Mutations in a minibinder against a phage tail assembly chaperone

Target, a tail assembly chaperone from an uncultured Caudovirales phage: MLYVKAIDGAIIAYPYSPTDLIRENPSTSFPVGGISTADLAAWNVLPVHFSAPPSIDSLTQKIVESQPLYDGLSWVQQWAVEALSQEEIDANTAQQASSVRAERDRLLTATDWIAIKAMETGALAEYSAVIEYRQALRDIPSQAGFPQDILWPSMGA

Starting binder: QYYYYYDYLYYKYKKLYLRLWQQHGGKGSPKQWEKFMEILEEFFENPLVGEEKFEEKIRKIFQ

This is the structural model for those sequences.
């Protein structure tokens, strides 16, 4: 459970836990089985209701939690949408490129045996579909949408 | 062995959750966030299972 420590509508600390309350008040005896919501409220430690992060454009935006807001009944989680810095965009792009290359390499490895068989038998025309598939895999980094929007080739196409 | 600093755990695992959420398109889902909070509460109540197991559960929210 998330809590906020708030006095007269002013936030003192968020998030705040019952453990923080115990640590800050070493001379106070608290119930052994846990501190009730009513007892926490007497110490200005109030529950914060969950609220899901809003949808964003993940290529250009990120989400951060802001301070909770009191809605007249309870404290509720709040979120802020922020633009990604160029450094963050570049890091996300690099991470995505690495992930796409790893999957491409897995798919190439999964078909290595077919390519070896085609070379050993000299029957390249009979294996042309898999040869084209593997070339399309190798060409993935050259796609206009790389690394964010990939057209994955399929075997037999 | 025993953890009682909820704020540290919340910040650590919230950061992981938001990173994964962003990598999976950044579409808000009340059910996914609710599941994350449940997993976090489980770990806070039983930290002896180990962070690796709870981190694995968080990653599975997006699978």
């Amino acid at each position: 459970m998330l809590y906020v420590k708030a006095i007269d509508g002013a936030i003192i600390a968020y998030p705040y836990s019952p453990t923080d309350l115990i640590r800050e008040n070493p001379s106070t005896s608290f119930p052994v089985g846990g501190i009730s919501t009513a007892d926490l409220a007497a110490w200005n430690v109030l529950p914060v209701h969950f609220s899901a992060p809003p949808s964003i454009d993940s290529l250009t935006q990120k989400i951060v939690e802001s301070q909770p807001l009191y809605d007249g009944l309870s404290w509720v989680q709040q979120w802020a949408v922020e633009a990604l810095s160029q450094e963050e965009i570049d890091a996300n792009t690099a991470q995505q490129a690495s992930s796409v290359r790893a999957e491409r390499d897995r798919l190439l490895t999964a078909t290595d045996w077919i390519a070896i068989k085609a070379m050993e038998t000299g029957a390249l025309a009979e294996y042309s579909a898999v040869i084209e598939y593997r070339q399309a895999l190798r060409d993935i980094p050259s796609q206009a949408g790389f690394p964010q929007d990939i057209l994955w080739p399929s075997m037999g196409a | 062995q025993y953890y009682y600093y909820y704020d540290y755990l919340y910040y650590k695992y919230k950061k992981l959750y938001l990173r994964l959420w962003q990598q999976h398109g950044g579409k808000g889902s009340p059910k996914q966030w609710e599941k994350f909070m449940e997993i976090l509460e489980e770990f806070f109540e039983n930290p002896l299972v180990g962070e690796e197991k709870f981190e694995e559960k968080i990653r599975k929210i997006f699978q």

The binder's two helices lie against a largely hydrophobic patch formed by target L2, F50, A52, P53, I56, I63 and W79. Target E65 and Q77 offer polar partners, and the turn between the binder's helices meets the target loop around S55. Residues belong to the binder unless marked as the target's. All structures and binding outcomes here are computed predictions, not measurements.

Y6 rests on target M1 and L2 and hydrogen-bonds to the backbone of that methionine. What does Y6K do?

Prediction: Predicted affinity is lower. Lysine only grazes target T19, the binder shifts, and Y10 loses its hydrogen bond to target Q77. The tyrosine probably helps position the first helix.

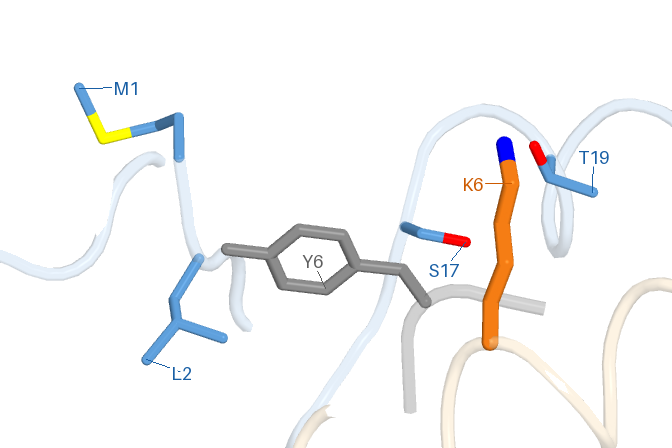
Y6K near target M1, L2 and T19, with the old side chain gray, the new one orange and target residues blue. These views use one predicted model apiece and draw its polar contacts as dashes; the description keeps to bonds found in a majority of the models.

Y10 lies on target L2 and E65 and hydrogen-bonds to target E65 and Q77. L18 contacts target I63 and W79, while R19 has no steady partner. How does Y10I/L18M/R19A fare?

Prediction: A large predicted loss, with no reliable binding pose. Removing the tyrosine's hydrogen bonds is one plausible cause.

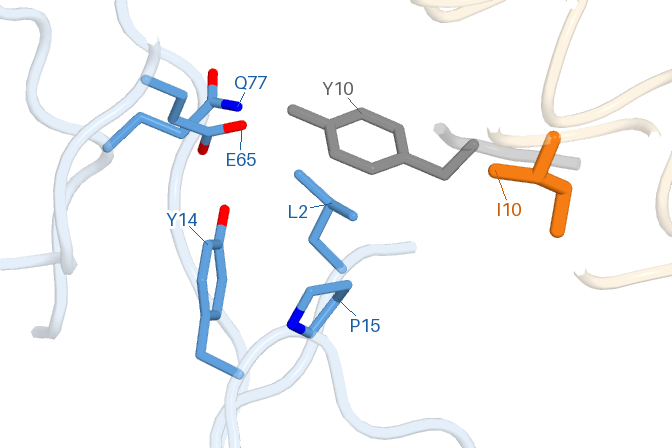
Y10I overlaid on the parent's pose, near target L2, E65 and Q77.

Y11 touches target P15, G26 forms a backbone hydrogen bond with target I56, and M37 meets target L2 and F50. What follows from Y11F/G26E/M37F?

Prediction: Predicted affinity is much lower, and the binder's placement is uncertain. Glutamate may strain the turn, or phenylalanine may crowd position 37.

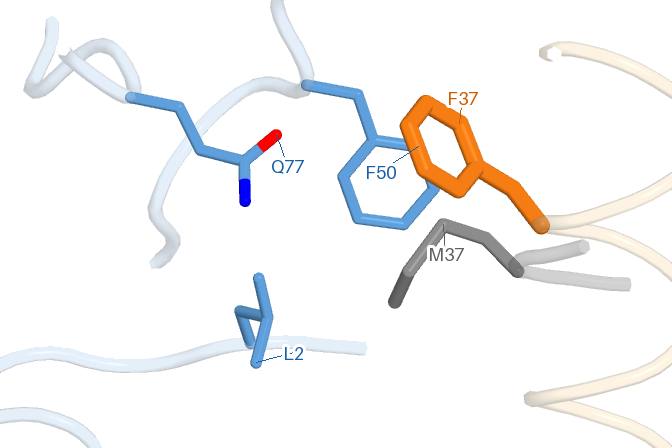
M37F overlaid on the parent's pose, near target L2, F50 and Q77.

W21 sits against target P53, P54, I56 and I63. Q22 hydrogen-bonds to the backbone of target S58 and Q61, and G25 skims the target loop. What about W21F/Q22H/G25Y?

Prediction: The predicted loss is large. Without a dependable pose, the contacts cannot show which mutation is responsible.

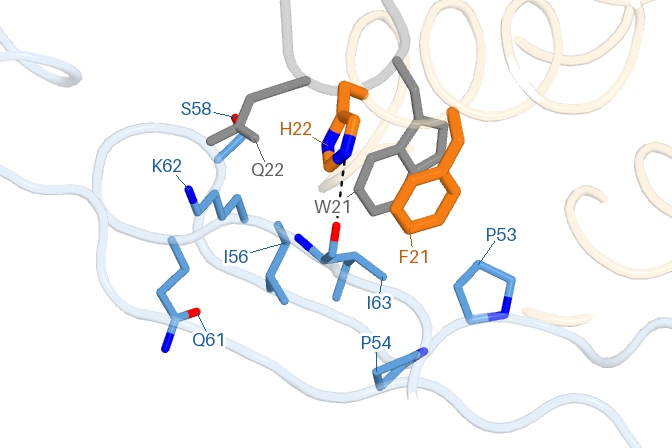
W21F and Q22H beside target P53, I56, S58, Q61 and I63.

Y10L/L18H/R19K replaces the tyrosine bonded to target E65 and Q77, the leucine on target I63 and W79, and the free arginine. What happens?

Prediction: Predicted affinity falls steeply, and no clear pose emerges. Leucine cannot make the tyrosine's hydrogen bonds, and histidine may be too polar for its hydrophobic neighbours.

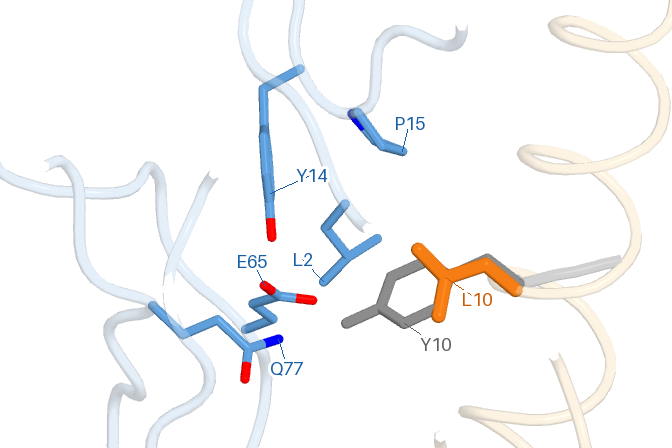
Y10L overlaid on the parent's pose, near target L2, E65 and Q77.

Y4 has no lasting contact, the G28 backbone bonds to target S55, and M37 lies on target L2 and F50. How does Y4E/G28P/M37V compare?

Prediction: A large predicted loss leaves the pose unresolved. Proline is a reasonable suspect, since it restricts the turn and lacks a backbone NH.

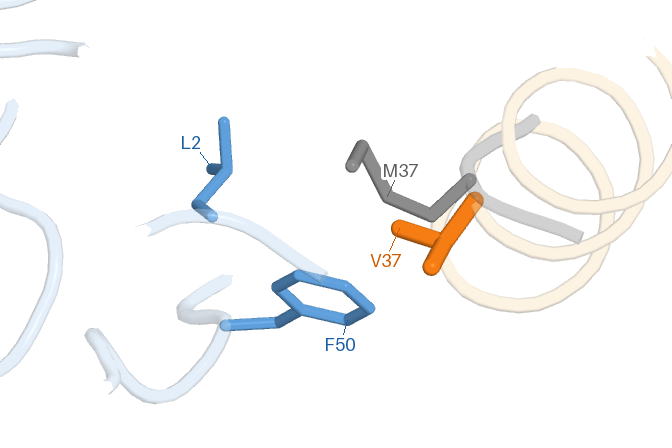
M37V overlaid on the parent's pose, near target L2 and F50.

What if Y10W alone replaces the ring that meets target L2, E65 and Q77?

Prediction: Predicted affinity is far lower, and the binder cannot be placed reliably. Aromatic character seems insufficient here, as tryptophan is bulkier and lacks the hydroxyl.

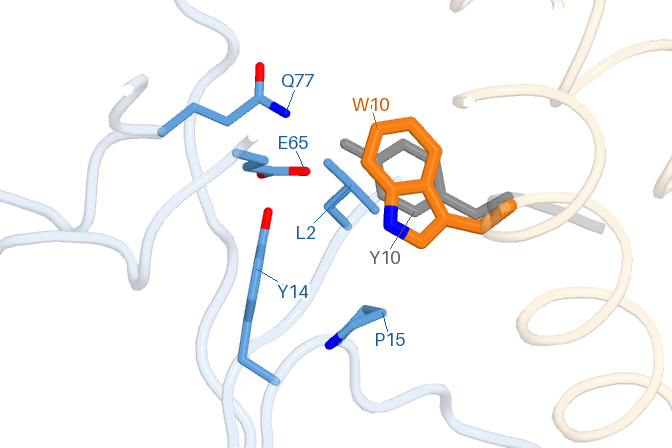
Y10W overlaid on the parent's pose, near target L2, E65 and Q77.

What if W21F alone replaces the ring against target P53, P54, I56 and I63?

Prediction: A large predicted gain makes this variant the parent. Phenylalanine keeps only target I56 and I63, and L18 loses contact with target I63. The contacts do not explain the gain, though a smaller ring may fit more easily. The earlier W21F/Q22H/G25Y loss therefore points to Q22H, G25Y or the combination.

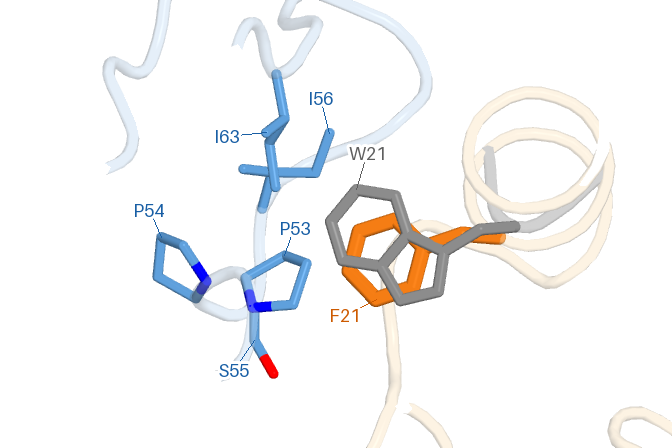
W21F among target P53, P54, I56 and I63.

In this parent, Y3 has no steady partner, G28 brushes target S55, and M37 contacts target L2 and F50. What does Y3D/G28S/M37V do?

Prediction: Predicted affinity is higher, and these mutations join W21F in the parent. The D3 backbone bonds to target T19, and V37 retains target F50. S28 nestles against target P54 and S55, hydrogen-bonding to target S55 and the backbone of target P53. Y10, L18 and F21 gain hydrophobic contacts, although some hydrogen bonds to target S58 and M1 disappear. Serine may secure the turn, but no mutation can be credited alone.

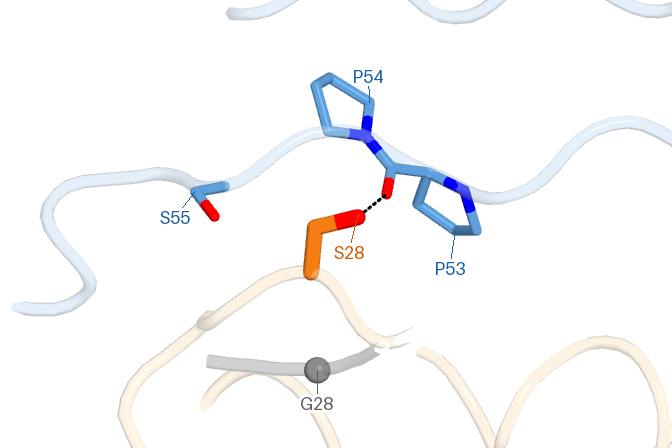
G28S near target P53, P54 and S55, with the previous binder overlaid on the new pose.

Y10 now rests on target L2 and F50, still bonded to target E65 and Q77. L18 meets target I63 and W79, and Q23 has no regular contact. What about Y10N/L18F/Q23N?

Prediction: Predicted affinity drops sharply, with no trustworthy pose. Asparagine is probably too short to replace tyrosine, and phenylalanine may overfill position 18.

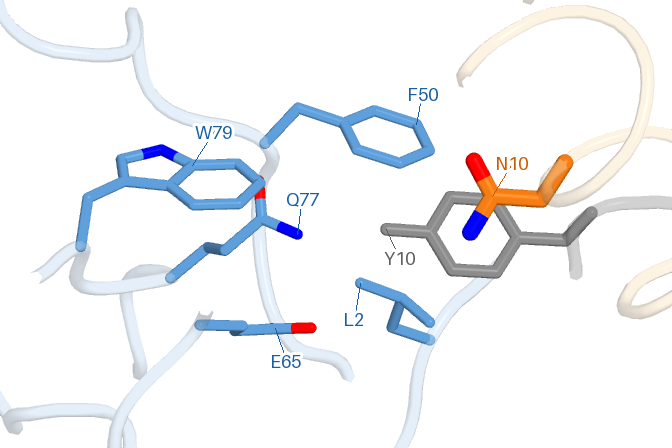
Y10N near target L2, F50, E65 and Q77.

G25, in the turn, lightly touches target I56 and S58. Does G25A matter?

Prediction: Yes, predicted affinity is lower. Alanine makes the same faint contacts, but F21 leaves target P53, P30 leaves target A52, and W33 loses its bond to target Q77. Glycine may allow a turn shape that seats both helices.

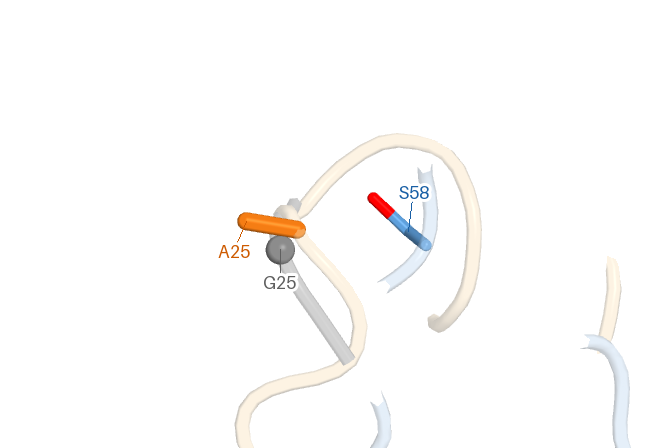
G25A beside target S58.

Y4 lies along target S17, T19, D20 and R23, hydrogen-bonding to the aspartate. S29 and F44 lack steady contacts. How does Y4D/S29D/F44Y fare?

Prediction: Predicted affinity is essentially unchanged, and the parent stays. D4 hydrogen-bonds to target S17 and T19, perhaps compensating for the missing ring. D29 and Y44 remain unengaged, and F21 loses target P53.

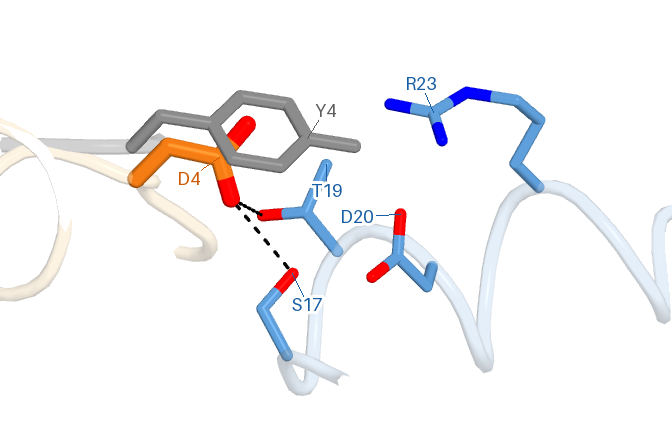
Y4D near target S17, T19, D20 and R23.

P30, early in the second helix, rests on target A52. What does P30I change?

Prediction: The result is a predicted loss. Isoleucine finds no stable contact, F21 parts from target P53, and W33 no longer bonds to target Q77. Proline's compact, rigid ring probably helps orient this helix.

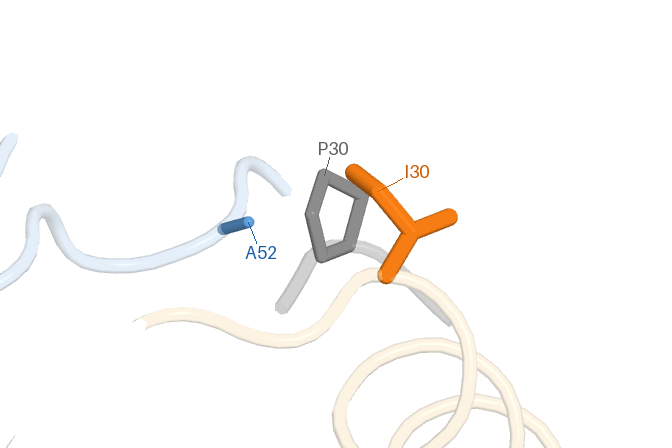
P30I beside target A52.

Y2 contacts target I22, P31, G34 and I35, with hydrogen bonds to the backbone there. Q22 bonds to target S58 and Q61, and K27 grazes target S55. What follows from Y2L/Q22M/K27S?

Prediction: Predicted affinity is much lower. The new leucine is disengaged, and S27 makes only faint contact. M22 lies on target I56, S58 and K62 but lacks the bond to target Q61. Losing polar anchors at both ends of the first helix may explain this.

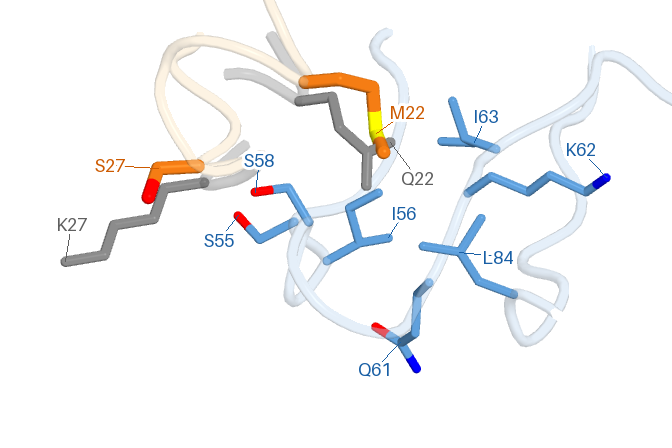
Q22M and K27S near target S55, I56, S58, Q61 and K62.

Q1 brushes target V32, Y10 bonds to target E65 and Q77, and L18 contacts target I63 and W79. What about Q1E/Y10F/L18M?

Prediction: A large predicted loss. E1 has no steady partner, M18 keeps the leucine's contacts, F10 retains only target L2, and Y6 releases target M1. The missing hydroxyl is the likeliest cause, consistent with every other Y10 replacement, though it is not isolated here.

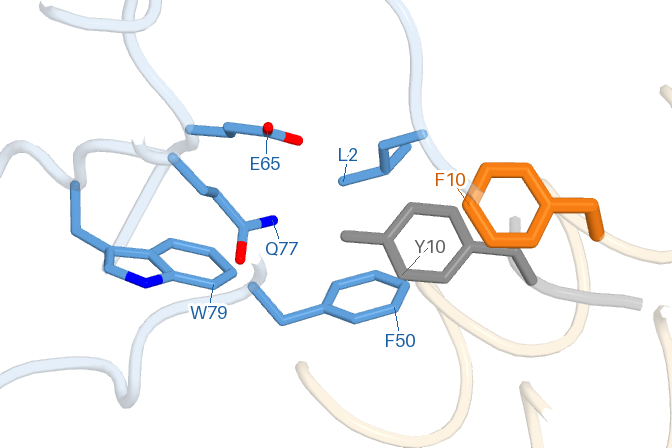
Y10F near target L2, F50, E65 and Q77.

W33 sits among target F50, S51, A52, P53 and W79, hydrogen-bonding to target S51 and Q77. G26 pairs with the backbone of target I56, and Q1 skims target V32. How does Q1M/G26L/W33I compare?

Prediction: Predicted affinity is far lower, with no convincing pose. Isoleucine lacks the indole's broad face and NH, and leucine may also distort the turn.

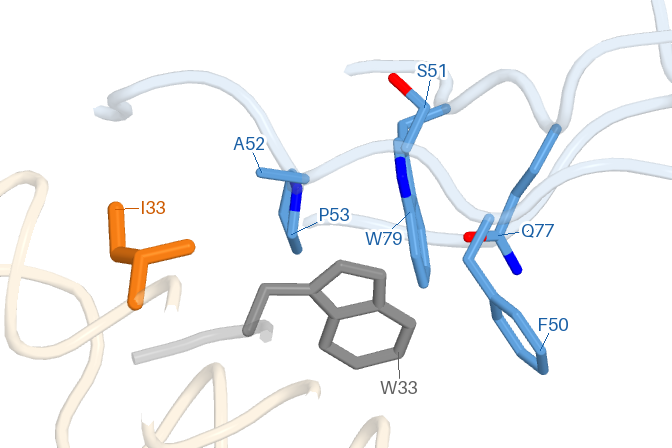
W33I overlaid on the parent's pose, near target F50, P53, Q77 and W79.

Y4 bonds to target D20, G25 grazes target I56 and S58, and L40 just reaches target F50. What does Y4M/G25E/L40Y do?

Prediction: The predicted loss is large. Y40 settles on target F50, but M4 and E25 make only glancing contacts, while Y6 loses target M1 and F21 loses target P53. Both a looser N-terminal segment and an altered turn could contribute.

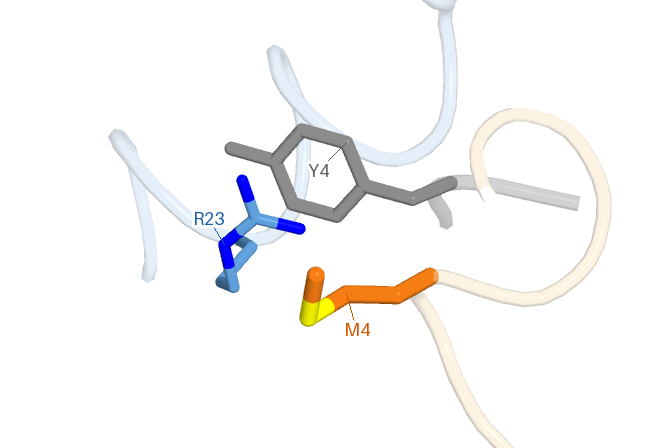
Y4M near target R23, with the parent overlaid on the new pose.

Y6 holds target M1, G26 bonds to target I56, and S28 fits against target P53 to S55. What happens with Y6L/G26L/S28W?

Prediction: Predicted affinity is much lower, and the pose is uncertain. The hydroxyls at positions 6 and 28 are gone, and the turn probably has little room for bulky replacements.

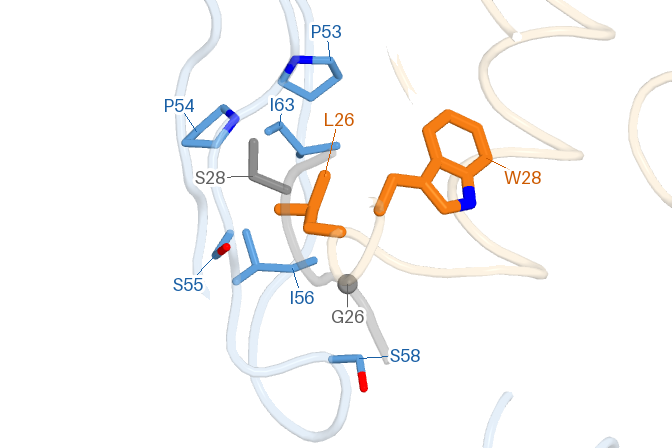
S28W and G26L overlaid on the parent's pose, near target P53, P54, S55 and I56.

K14 forms a salt bridge with target E65 and leans on target W79. Q1 and G25 touch the target only lightly. How does Q1E/K14I/G25R fare?

Prediction: A large predicted loss, without a reliable pose. Isoleucine cannot form the salt bridge, and replacing G25 may again disturb the turn.

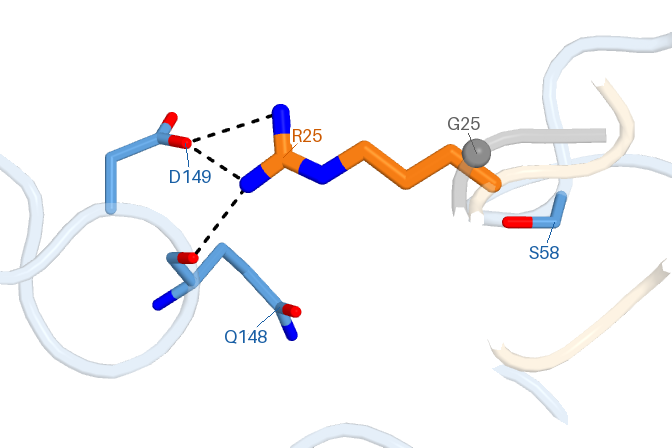
G25R near target S58, Q148 and D149.

The best design carries Y3D/W21F/G28S/M37V, and its predicted affinity is far higher than the starting binder's, with a confidently modelled interface.

Final binder: QYDYYYDYLYYKYKKLYLRLFQQHGGKSSPKQWEKFVEILEEFFENPLVGEEKFEEKIRKIFQ

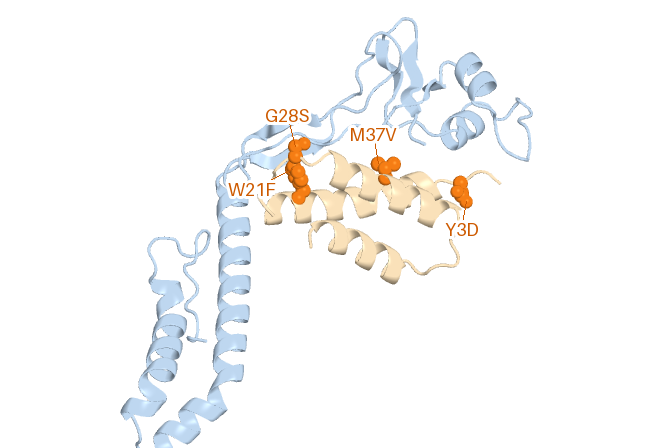
The final complex, with the target pale blue, the binder pale orange and the side chains that differ from the start as orange spheres.

Against this target, the predictions favor a hydrophobic face built from L18, F21, W33 and V37, with phenylalanine clearly preferred to tryptophan at position 21. They favor tyrosine at position 10 to reach target E65 and Q77, tyrosine at 6 against target M1, and proline at 30. The polar contacts of Y2, K14 and Q22 also look worth keeping, although these residues, like L18 and W33, change only alongside others. In the turn, the predictions favor glycine at 25 and 26 and a small hydrogen-bonding residue such as serine at 28. Positions 4, 29 and 44 tolerate at least one set of polar replacements. The main things to avoid are bulk in the turn, replacing Y10, and trading hydrogen bonds or the salt bridge for purely hydrophobic side chains.